Side-chain substitutions in a minibinder for cysteinyl-tRNA synthetase

A binder at this site on the cysteinyl-tRNA synthetase of Actinocatenispora faces a mixed chemical problem. A proline-rich loop exposes backbone groups that need hydrogen-bond partners, while the neighboring helices present hydrophobic side chains among charges of both signs. Covering such a surface means burying its nonpolar parts while compensating its polar groups for the water they lose.

Target sequence: MLTVIDDRSGAAMPVGEQPSRLVRLSVVPPSGGDAVRWQAVRVLLVADLARRVLEGLHGRQVRTTLVGSAEALAPAGDRLRALWIVPPDEVRAAPAGAELVVAAADPRQPGGIDLRGGVIGAGRPVLAVAPVADLDVDGADPTAVRLALLSRPRRETVAEVRLAAADRRLARWRAEVALAARQPSAPIPAPVLARIRDACDDDLDAVTLLRALDDLDGAVPAGARLETLLYVDRILALDLARGLTAG

Starting sequence of the 90-residue minibinder: MRVRAFQGTAEEYAAQREVFAELRALSLDPRVDVLIMEEPDGRPTVDVEVPDAPERLRRRYGSPSSSPPPLTDAEFEAFVDDLAAELAER

The predicted pose of the binder on its target:
């Protein structure tokens, strides 16, 4: 079961506890202008990670609501698509009815979170996503940008990204997928799967999840490493099977 | 649609290598999610998820349960064949 730390209270809270219910996410990009565009992308990325964990790991139906204006985010539209961020299902003025809220950290706001004046009940977790500087990503592989952002805890301000390191990580995992695909598929070992699920369920800990991929070694059969990488890629969306598809 | 396509012993899993190879190839289509895993008790388990599956497949193979019983061997082979045919039709 997904558990997150509510950034208002510091309390651990379950998300999607009743499996027969639709899970509603609200995404609250910062209310500022173009200078906070990268933080808006990161807010949407964290919400996308939450959605993928709920859908891909827990088999939940998820509806994502953008709070604000789709017009204000239109200049980032191509960037969001390149980053494999699924667009929201609807747009609303306030995050009413949400079971999870993903919003921008903003020290100028009461409580340090920009909720656009919305009121969120105390029992509803709010995730605060730290700022991102104006990044120079011209010519970069968008999946490397995605990985670099996911490699930082959401509460940590991102002043720069290490794109060359992200590219090397992606190249290594993609090479492993391509090589392992020549071997018979084998089941993901239960301890490996548990480590992956535990990282996802522990406050969306993508840093630990990425480390679990780095820690796969030769003791895990190649077919099981394949299944592990493909499973995690449903959550991280790094296009690790790029060399295997016709597209 | 969620289907438990297989659950059994490691020997039974290995005996169906060709069917699993076909299923893995089909899973490269983004409309199909395949999870091949060990349960905590060590049993190989294969779950298939096709969110936008047509009604005929959902009715024949789908289950609302989070832990459905596995398909029989004959049902599993038929499922892979039916899924392959559906994906070929776009």
């Amino acid at each position: 079961m997904l558990t997150v730390i509510d950034d208002r209270s510091g309390a651990a809270m379950p998300v999607g506890e009743q499996p027969s219910r639709l899970v509603r996410l609200s995404v609250v990009p910062p209310s500022g202008g173009d200078a906070v565009r990268w933080q808006a992308v990161r807010v949407l990325l964290v919400a996308d990670l939450a959605r993928r964990v709920l859908e891909g790991l827990h088999g939940r139906q998820v509806r994502t609501t953008l709070v604000g204006s789709a017009e204000a985010l239109a200049p980032a539209g191509d960037r969001l698509r390149a980053l494999w961020i699924v667009p929201p299902d609807e747009v609303r003025a306030a995050p009413a009815g949400a079971e999870l809220v993903v919003a921008a950290a903003d020290p100028r706001q009461p409580g340090g979170i920009d909720l656009r004046g919305g009121v969120i009940g105390a029992g509803r977790p709010v995730l605060a996503v730290a700022p991102v500087a104006d990044l120079d990503v011209d010519g970069a592989d968008p999946t490397a940008v995605r990985l670099a952002l996911l490699s930082r805890p959401r509460r940590e301000t991102v002043a720069e990204v290490r794109l060359a390191a992200a590219d090397r990580r992606l190249a290594r995992w993609r090479a492993e997928v391509a090589l392992a695909a020549r071997q018979p598929s084998a089941p993901i070992p239960a301890p490996v799967l548990a480590r992956i699920r535990d990282a996802c369920d522990d406050d969306l800990d993508a840093v630990t999840l990425l480390r679990a991929l780095d820690d796969l070694d030769g003791a895990v059969p190649a077919g099981a490493r394949l299944e592990t990488l493909l499973y995690v890629d449903r959550i991280l969306a790094l296009d690790l099977a790029r060399g295997l598809t016709a597209g | 649609m969620r289907v438990r396509a297989f659950q059994g012993t490691a020997e039974e899993y290995a005996a169906q290598r060709e069917v699993f190879a076909e299923l893995r190839a089909l899973s490269l289509d983004p409309r199909v999610d395949v999870l091949i895993m060990e349960e905590p008790d060590g049993r190989p388990t294969v779950d298939v998820e096709v969110p936008d599956a047509p009604e005929r497949l959902r009715r024949r193979y789908g289950s609302p349960s989070s832990s459905p019983p596995p398909l029989t061997d004959a049902e599993f082979e038929a499922f892979v064949d039916d899924l392959a045919a559906e994906l070929a039709e776009r």

All structures and changes in binding described here are computed, not measured.

In the starting design, the binder's second strand runs along the target loop, with binder Ile36 and Glu38 making backbone hydrogen bonds to target Ile188. The binder's first helix brings Tyr13, Arg17, Arg24 and Leu28 to the interface. Each candidate is made from the best design so far and compared with it, and all substitutions are in the binder.

1. Leu28Gly + Glu38Asp, within the binding region, is predicted to disfavor binding to the target. Leu28, in the first helix, rests against target Leu244, and glycine has no side chain to keep that contact. On the second strand, Asp38 retains the backbone bond to target Ile188 but loses the hydrogen bond to Ala190 and trades contact with Pro189 for Pro187. Lost hydrophobic contact and a more flexible helix are plausible costs, although this pair cannot assign the effect to either substitution.

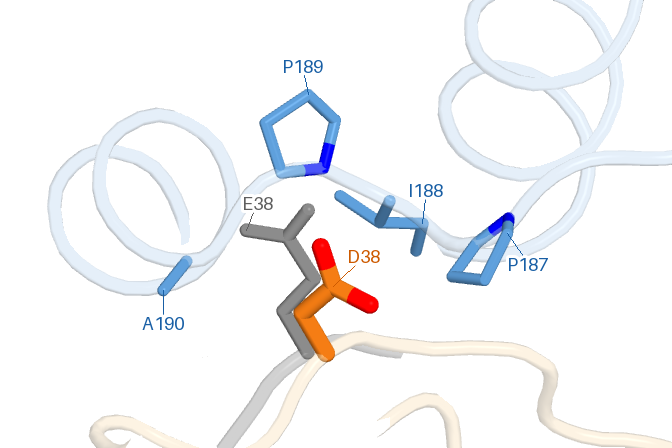
Glu38Asp beside target Pro187, Ile188, Pro189 and Ala190, with the old side chain in gray, the new one in orange and the target residues in blue. The close-ups each come from a single predicted structure, whose polar contacts are dashed; some don't hold up in repeat predictions, and the text doesn't count them.

2. With Arg24His, predicted binding goes down. Arg24 reaches from the first helix to form a salt bridge with target Glu227 and lie against Leu230. Histidine makes a hydrogen bond to Glu227 and touches target Leu226 instead. Being shorter and mostly uncharged at neutral pH, it is probably a poorer partner for the carboxylate.

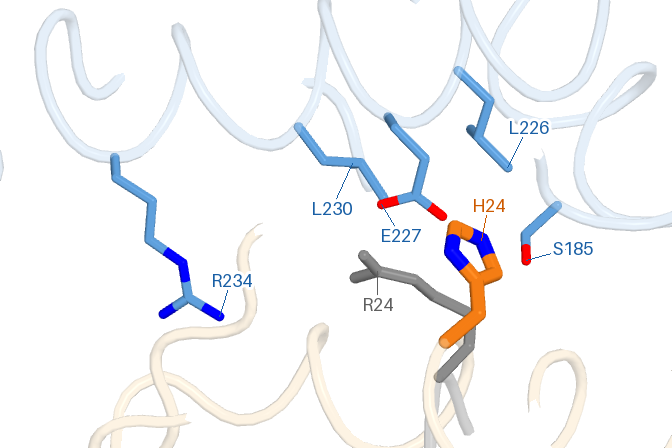
Arg24His with target Leu226, Glu227 and Leu230.

3. Carrying Arg24Ala + Met37Trp, the binder is predicted to interact far more weakly with the target than the best design so far does. No reliable bound arrangement emerges, so only the former contacts can guide interpretation. Alanine cannot form the salt bridge to target Glu227, and tryptophan puts a large, rigid ring where the flexible Met37 meets target Leu193. Either change, or both, could be responsible.

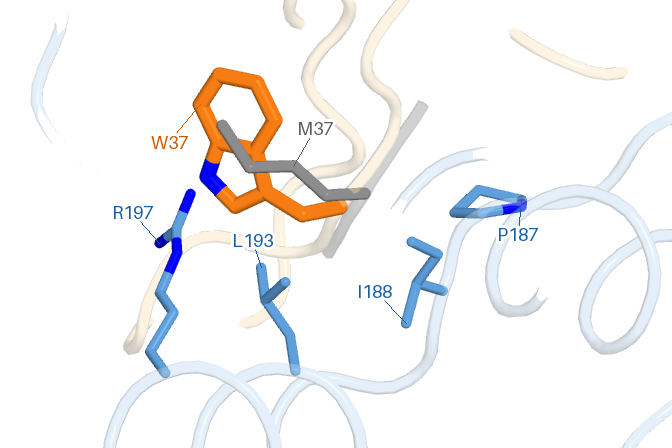
Met37Trp, overlaid on the earlier design's pose, near target Ile188, Leu193 and Arg197.

4. Variant Ile36Asn + Glu38Tyr is predicted to be sharply affinity-lowering. Both positions pair with the backbone of target Ile188, and Ile36 also fits against target Pro187 and Glu227. The variant cannot be placed on the target with confidence. Asparagine is polar and less suited to a strand than isoleucine, while tyrosine may crowd target Pro189 and Ala190, but their separate effects are unknown.

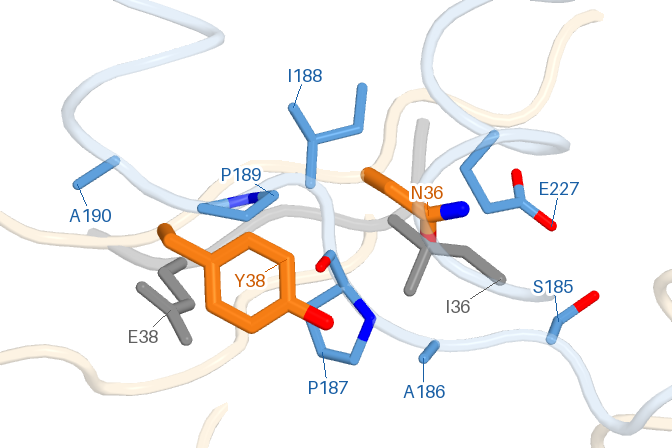
Ile36Asn + Glu38Tyr, overlaid on the earlier design's pose, with target Ser185 through Ala190 and Glu227.

5. Val34Trp, on the second strand, is expected to disfavor binding. Val34 hydrogen-bonds to target Arg234 through its backbone. Tryptophan keeps this bond and adds both packing and a hydrogen bond with target Glu227, while binder Ile36 gains contact with target Ala186. These gains do not explain the decline. One possibility is that the bulky ring intrudes on a glutamate already paired with binder Arg24.

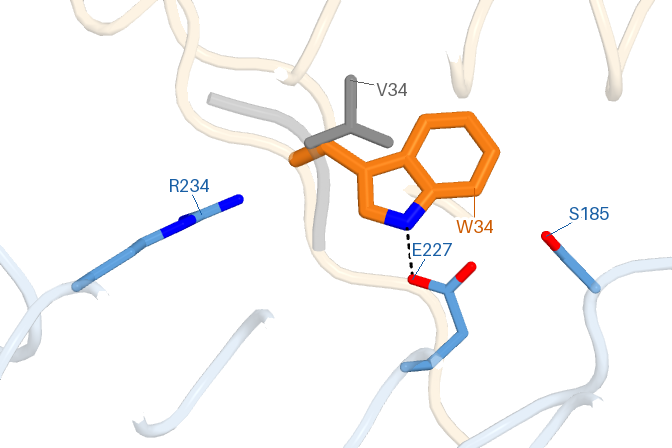
Val34Trp with target Ser185, Glu227 and Arg234.

6. With Met37Glu, computed binding goes down. Glutamate still touches target Leu193, but it puts a charge where methionine offers a nonpolar surface. The adjacent binder Glu38 also loses its hydrogen bond and packing with target Ala190. The likely cost is that of stripping water from a carboxylate beside a leucine. The starting design remains the best so far.

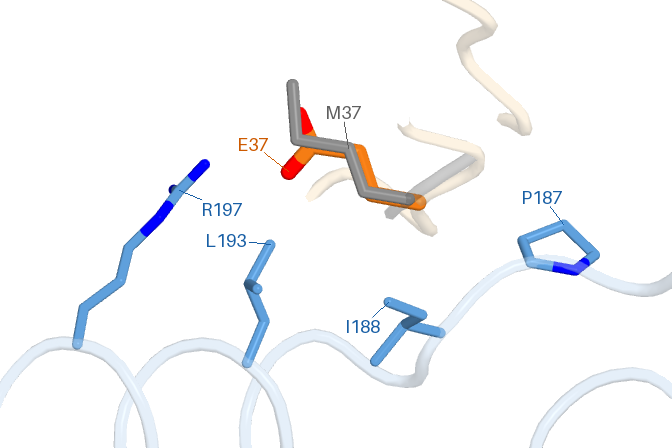
Met37Glu with target Pro187, Ile188, Leu193 and Arg197.

7. Carrying Asp33Arg, the binder forms a predicted interaction stronger than that of the best design so far. Asp33, on the second strand, makes a salt bridge with target Arg234. Arginine still lies against that residue, despite their like charges, and reaches the backbone of target Glu55 with a hydrogen bond. Binder Arg17 meanwhile loses contact with target Pro184. A larger side chain may suit this spot better than a short acid, even one in a salt bridge. Arg33 is carried forward.

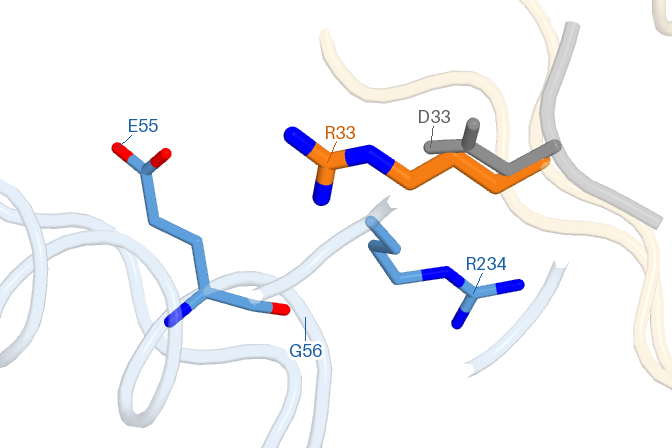
Asp33Arg with target Glu55, Gly56 and Arg234.

8. Variant Glu38Asp is predicted to be affinity-preserving. The shorter acid gives up the contacts with target Pro189 and Ala190, touches Pro187 and keeps the backbone bond to Ile188. Binder Arg17 regains target Pro184. Backbone pairing thus seems more important here than side-chain reach, which also points to Leu28Gly as the likelier cause of the loss in candidate 1. Glu38 is retained.

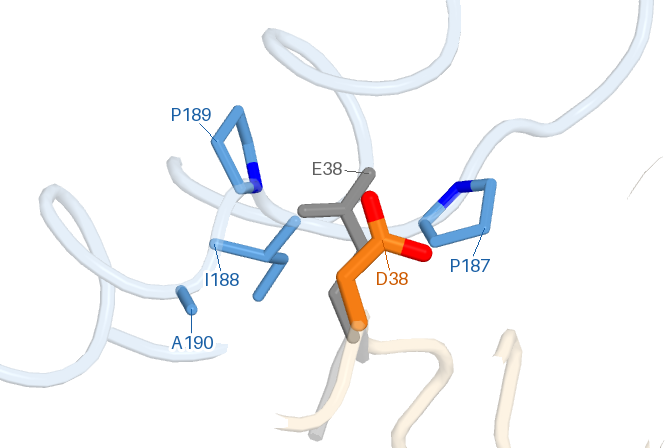
Glu38Asp with target Pro187 through Ala190.

9. Phe20Ile, in the first helix, is predicted to favor binding strongly. Phenylalanine has no persistent contact with the target, and isoleucine only grazes target Ser185, so direct contacts do not account for so large a gain. The smaller hydrophobic side chain may let the helix settle better against the rest of the binder. Ile20 joins Arg33 in the best design so far.

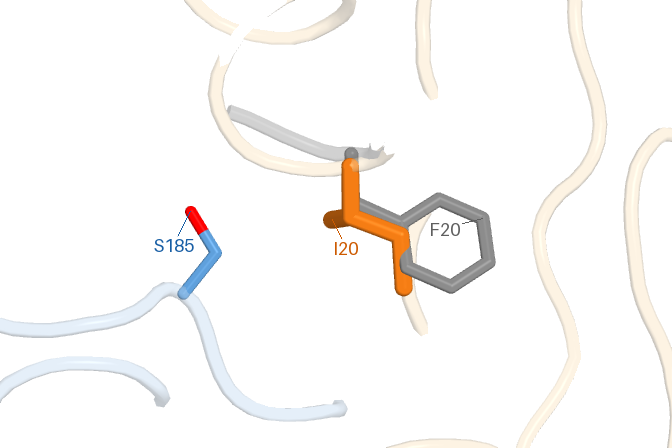
Phe20Ile with target Ser185.

10. With Tyr13Asn + Arg33Lys, predicted binding falls steeply. Tyr13, in the first helix, covers target Ser185, Ala186 and Pro187 and hydrogen-bonds to the Ser185 backbone, while Arg33 engages target Glu55 and Arg234. The variant has no dependable bound structure. Replacing an aromatic ring with a small amide is chemically more drastic than exchanging two basic residues, but the pair does not separate their effects.

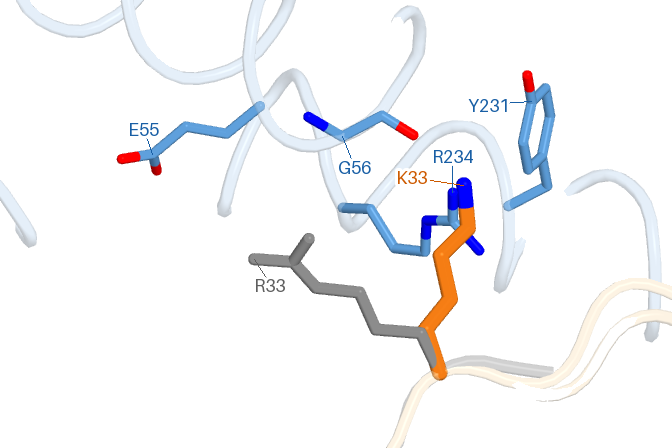
Arg33Lys, overlaid on the earlier design's pose, near target Glu55, Tyr231 and Arg234.

11. Carrying Tyr13Ile, the binder forms a modelled interaction far weaker than that of the best design so far. Isoleucine merely brushes target Ser185, losing both the hydrogen bond and the broad contact with the loop. New contacts from binder Ala10 to target Pro187, and from binder Met37 to target Ile188 and Tyr231, do not compensate. Hydrophobicity alone appears insufficient at position 13, and loss of the tyrosine could explain candidate 10 as well.

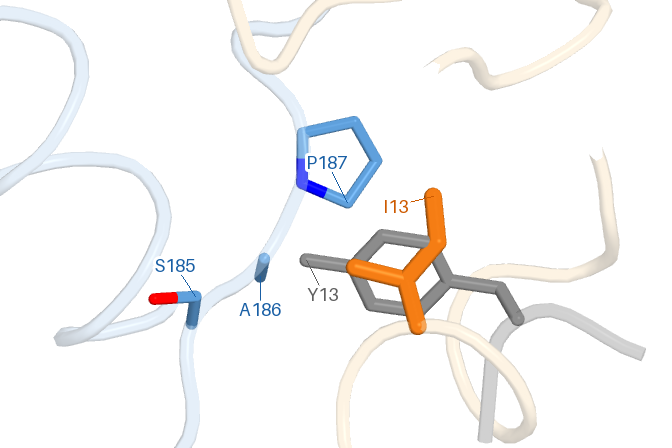
Tyr13Ile with target Ser185, Ala186 and Pro187.

12. Variant Arg33Tyr is computed to be affinity-preserving. Tyrosine stays against target Arg234 but lacks the hydrogen bond to target Glu55. Elsewhere, binder Glu49 gains a salt bridge to Arg234, and binder Tyr13 loses packing with target Ser185 and Ala186. Neither a positive charge nor the Glu55 bond therefore seems essential at position 33. What arginine and tyrosine share is a large surface to lay against Arg234. Arg33 is retained.

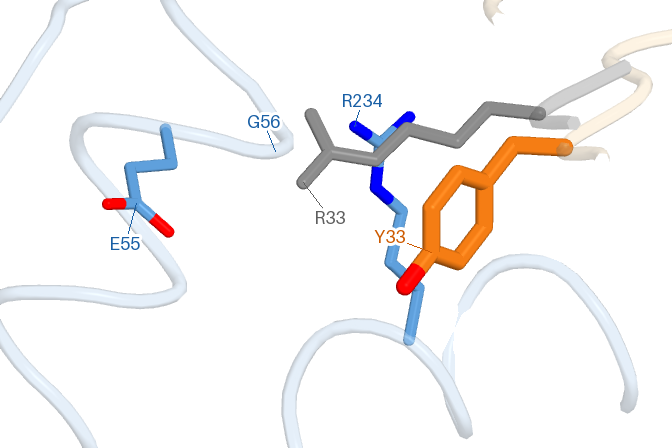
Arg33Tyr with target Glu55, Gly56 and Arg234.

13. Gln16Asn, in the first helix, has a neutral predicted influence on binding. Neither amide makes lasting contact with the target, which probably explains the tolerance. Binder Glu49 again gains a salt bridge to target Arg234, and binder Tyr13 loses contact with target Ala186, with no evident net effect. The substitution is not kept.

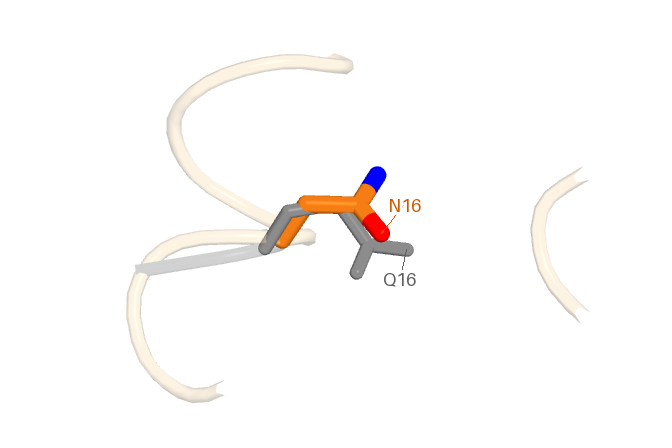
Gln16Asn, with no target residue close enough to be drawn.

14. With Ser27Ala + Met37Ala, predicted binding goes up. Position 27, in the first helix, has no stable target contact before or after. At position 37, methionine's packing against target Leu193 gives way to glancing contacts with Pro187, Ile188 and Leu193, so the contacts offer no clear explanation. Alanine may stabilize the helix at 27, or ease the strand's approach at 37 without adding a charge, but neither effect is isolated. Both substitutions are carried forward.

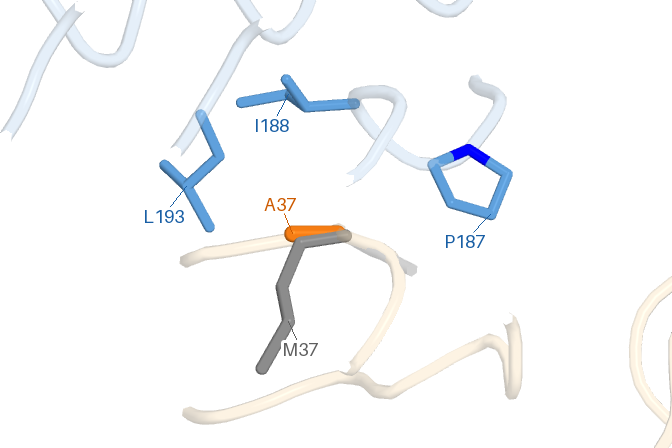
Met37Ala with target Pro187, Ile188 and Leu193.

15. Carrying Ile20Asn, the binder is expected to interact more weakly than the best design so far. The light contact with target Ser185 disappears and the binder shifts on the target. Binder Tyr13 loses its contact with target Ala186, and binder Val34 its backbone bond to target Arg234. Together with candidate 9, this suggests that a medium-sized nonpolar residue at position 20 helps hold other interface residues in place.

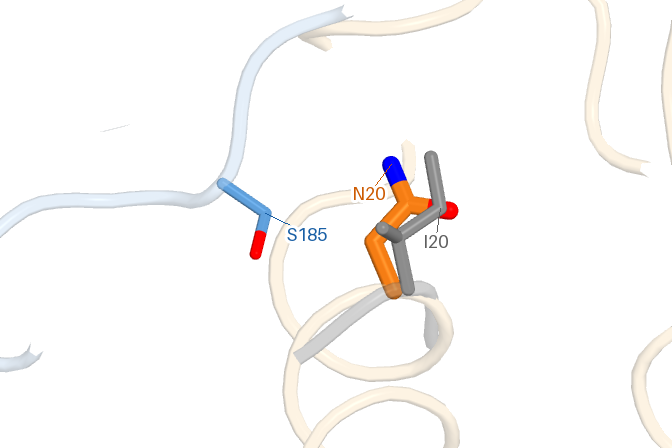
Ile20Asn with target Ser185.

16. Variant Arg17Ser is predicted to be affinity-preserving. Arg17, in the first helix, leans on target Pro184, whereas serine makes no sustained contact. This interaction comes and goes in earlier candidates and appears to contribute little. Arg17 is retained.

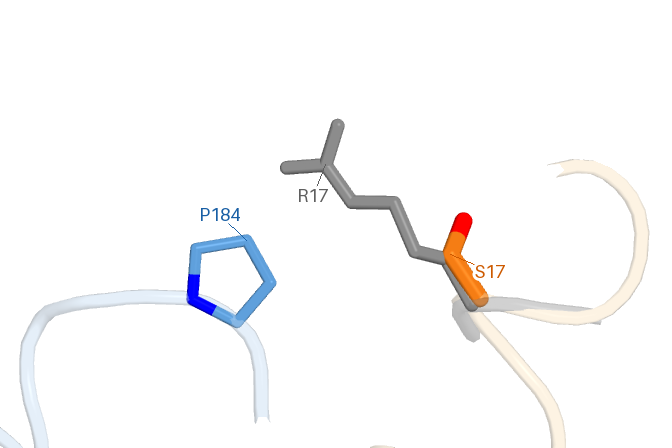
Arg17Ser with target Pro184.

17. Glu39Asp, on the second strand, is modelled as having a neutral influence on binding. Either acid only skims target Ala190, and binder Ala37 gains closer contact with target Ile188. Shortening a peripheral side chain while keeping its charge presumably changes little, and Glu39 stays.

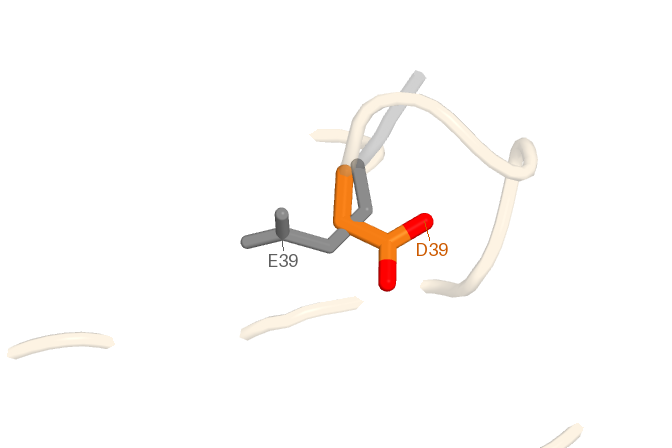
Glu39Asp, with no target residue near enough to be shown.

The best design overall is candidate 14, which differs from the start by Phe20Ile + Ser27Ala + Asp33Arg + Met37Ala. Its predicted binding is far better than that of the starting design, and its interface is modelled with confidence.

Final sequence: MRVRAFQGTAEEYAAQREVIAELRALALDPRVRVLIAEEPDGRPTVDVEVPDAPERLRRRYGSPSSSPPPLTDAEFEAFVDDLAAELAER

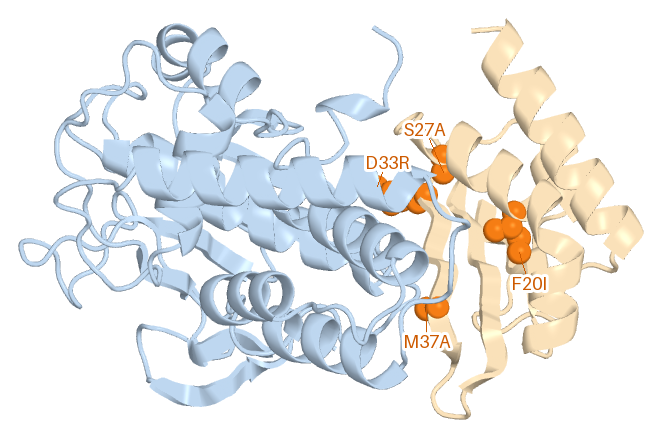
The whole final complex, with the target in pale blue, the binder in pale orange and the side chains that differ from the start as orange spheres.

The predictions favor a binder that holds the target loop with both a strand and a helix. On the strand, binder Ile36 and Glu38 pair with the backbone of target Ile188, and aspartate serves about as well at 38. On the helix, Tyr13 lays its ring across target Ser185 to Pro187 and hydrogen-bonds to the loop backbone. Against the neighboring helices, the favored binder residues are arginine at 24 for target Glu227, probably leucine at 28 for target Leu244, and a large side chain such as arginine or tyrosine at 33 beside target Arg234. Isoleucine is preferred at binder position 20 despite its scant contact, and alanines at 27 and 37 are favored as a pair. Positions 16, 17 and 39 tolerate the substitutions tried.

The predictions argue against giving up binder Tyr13 or Arg24, and against phenylalanine or asparagine at 20, tryptophan at 34 and glutamate at 37. Glycine at 28, asparagine at 36, tryptophan at 37 and tyrosine at 38 are also suspect, although each is tested only alongside another substitution.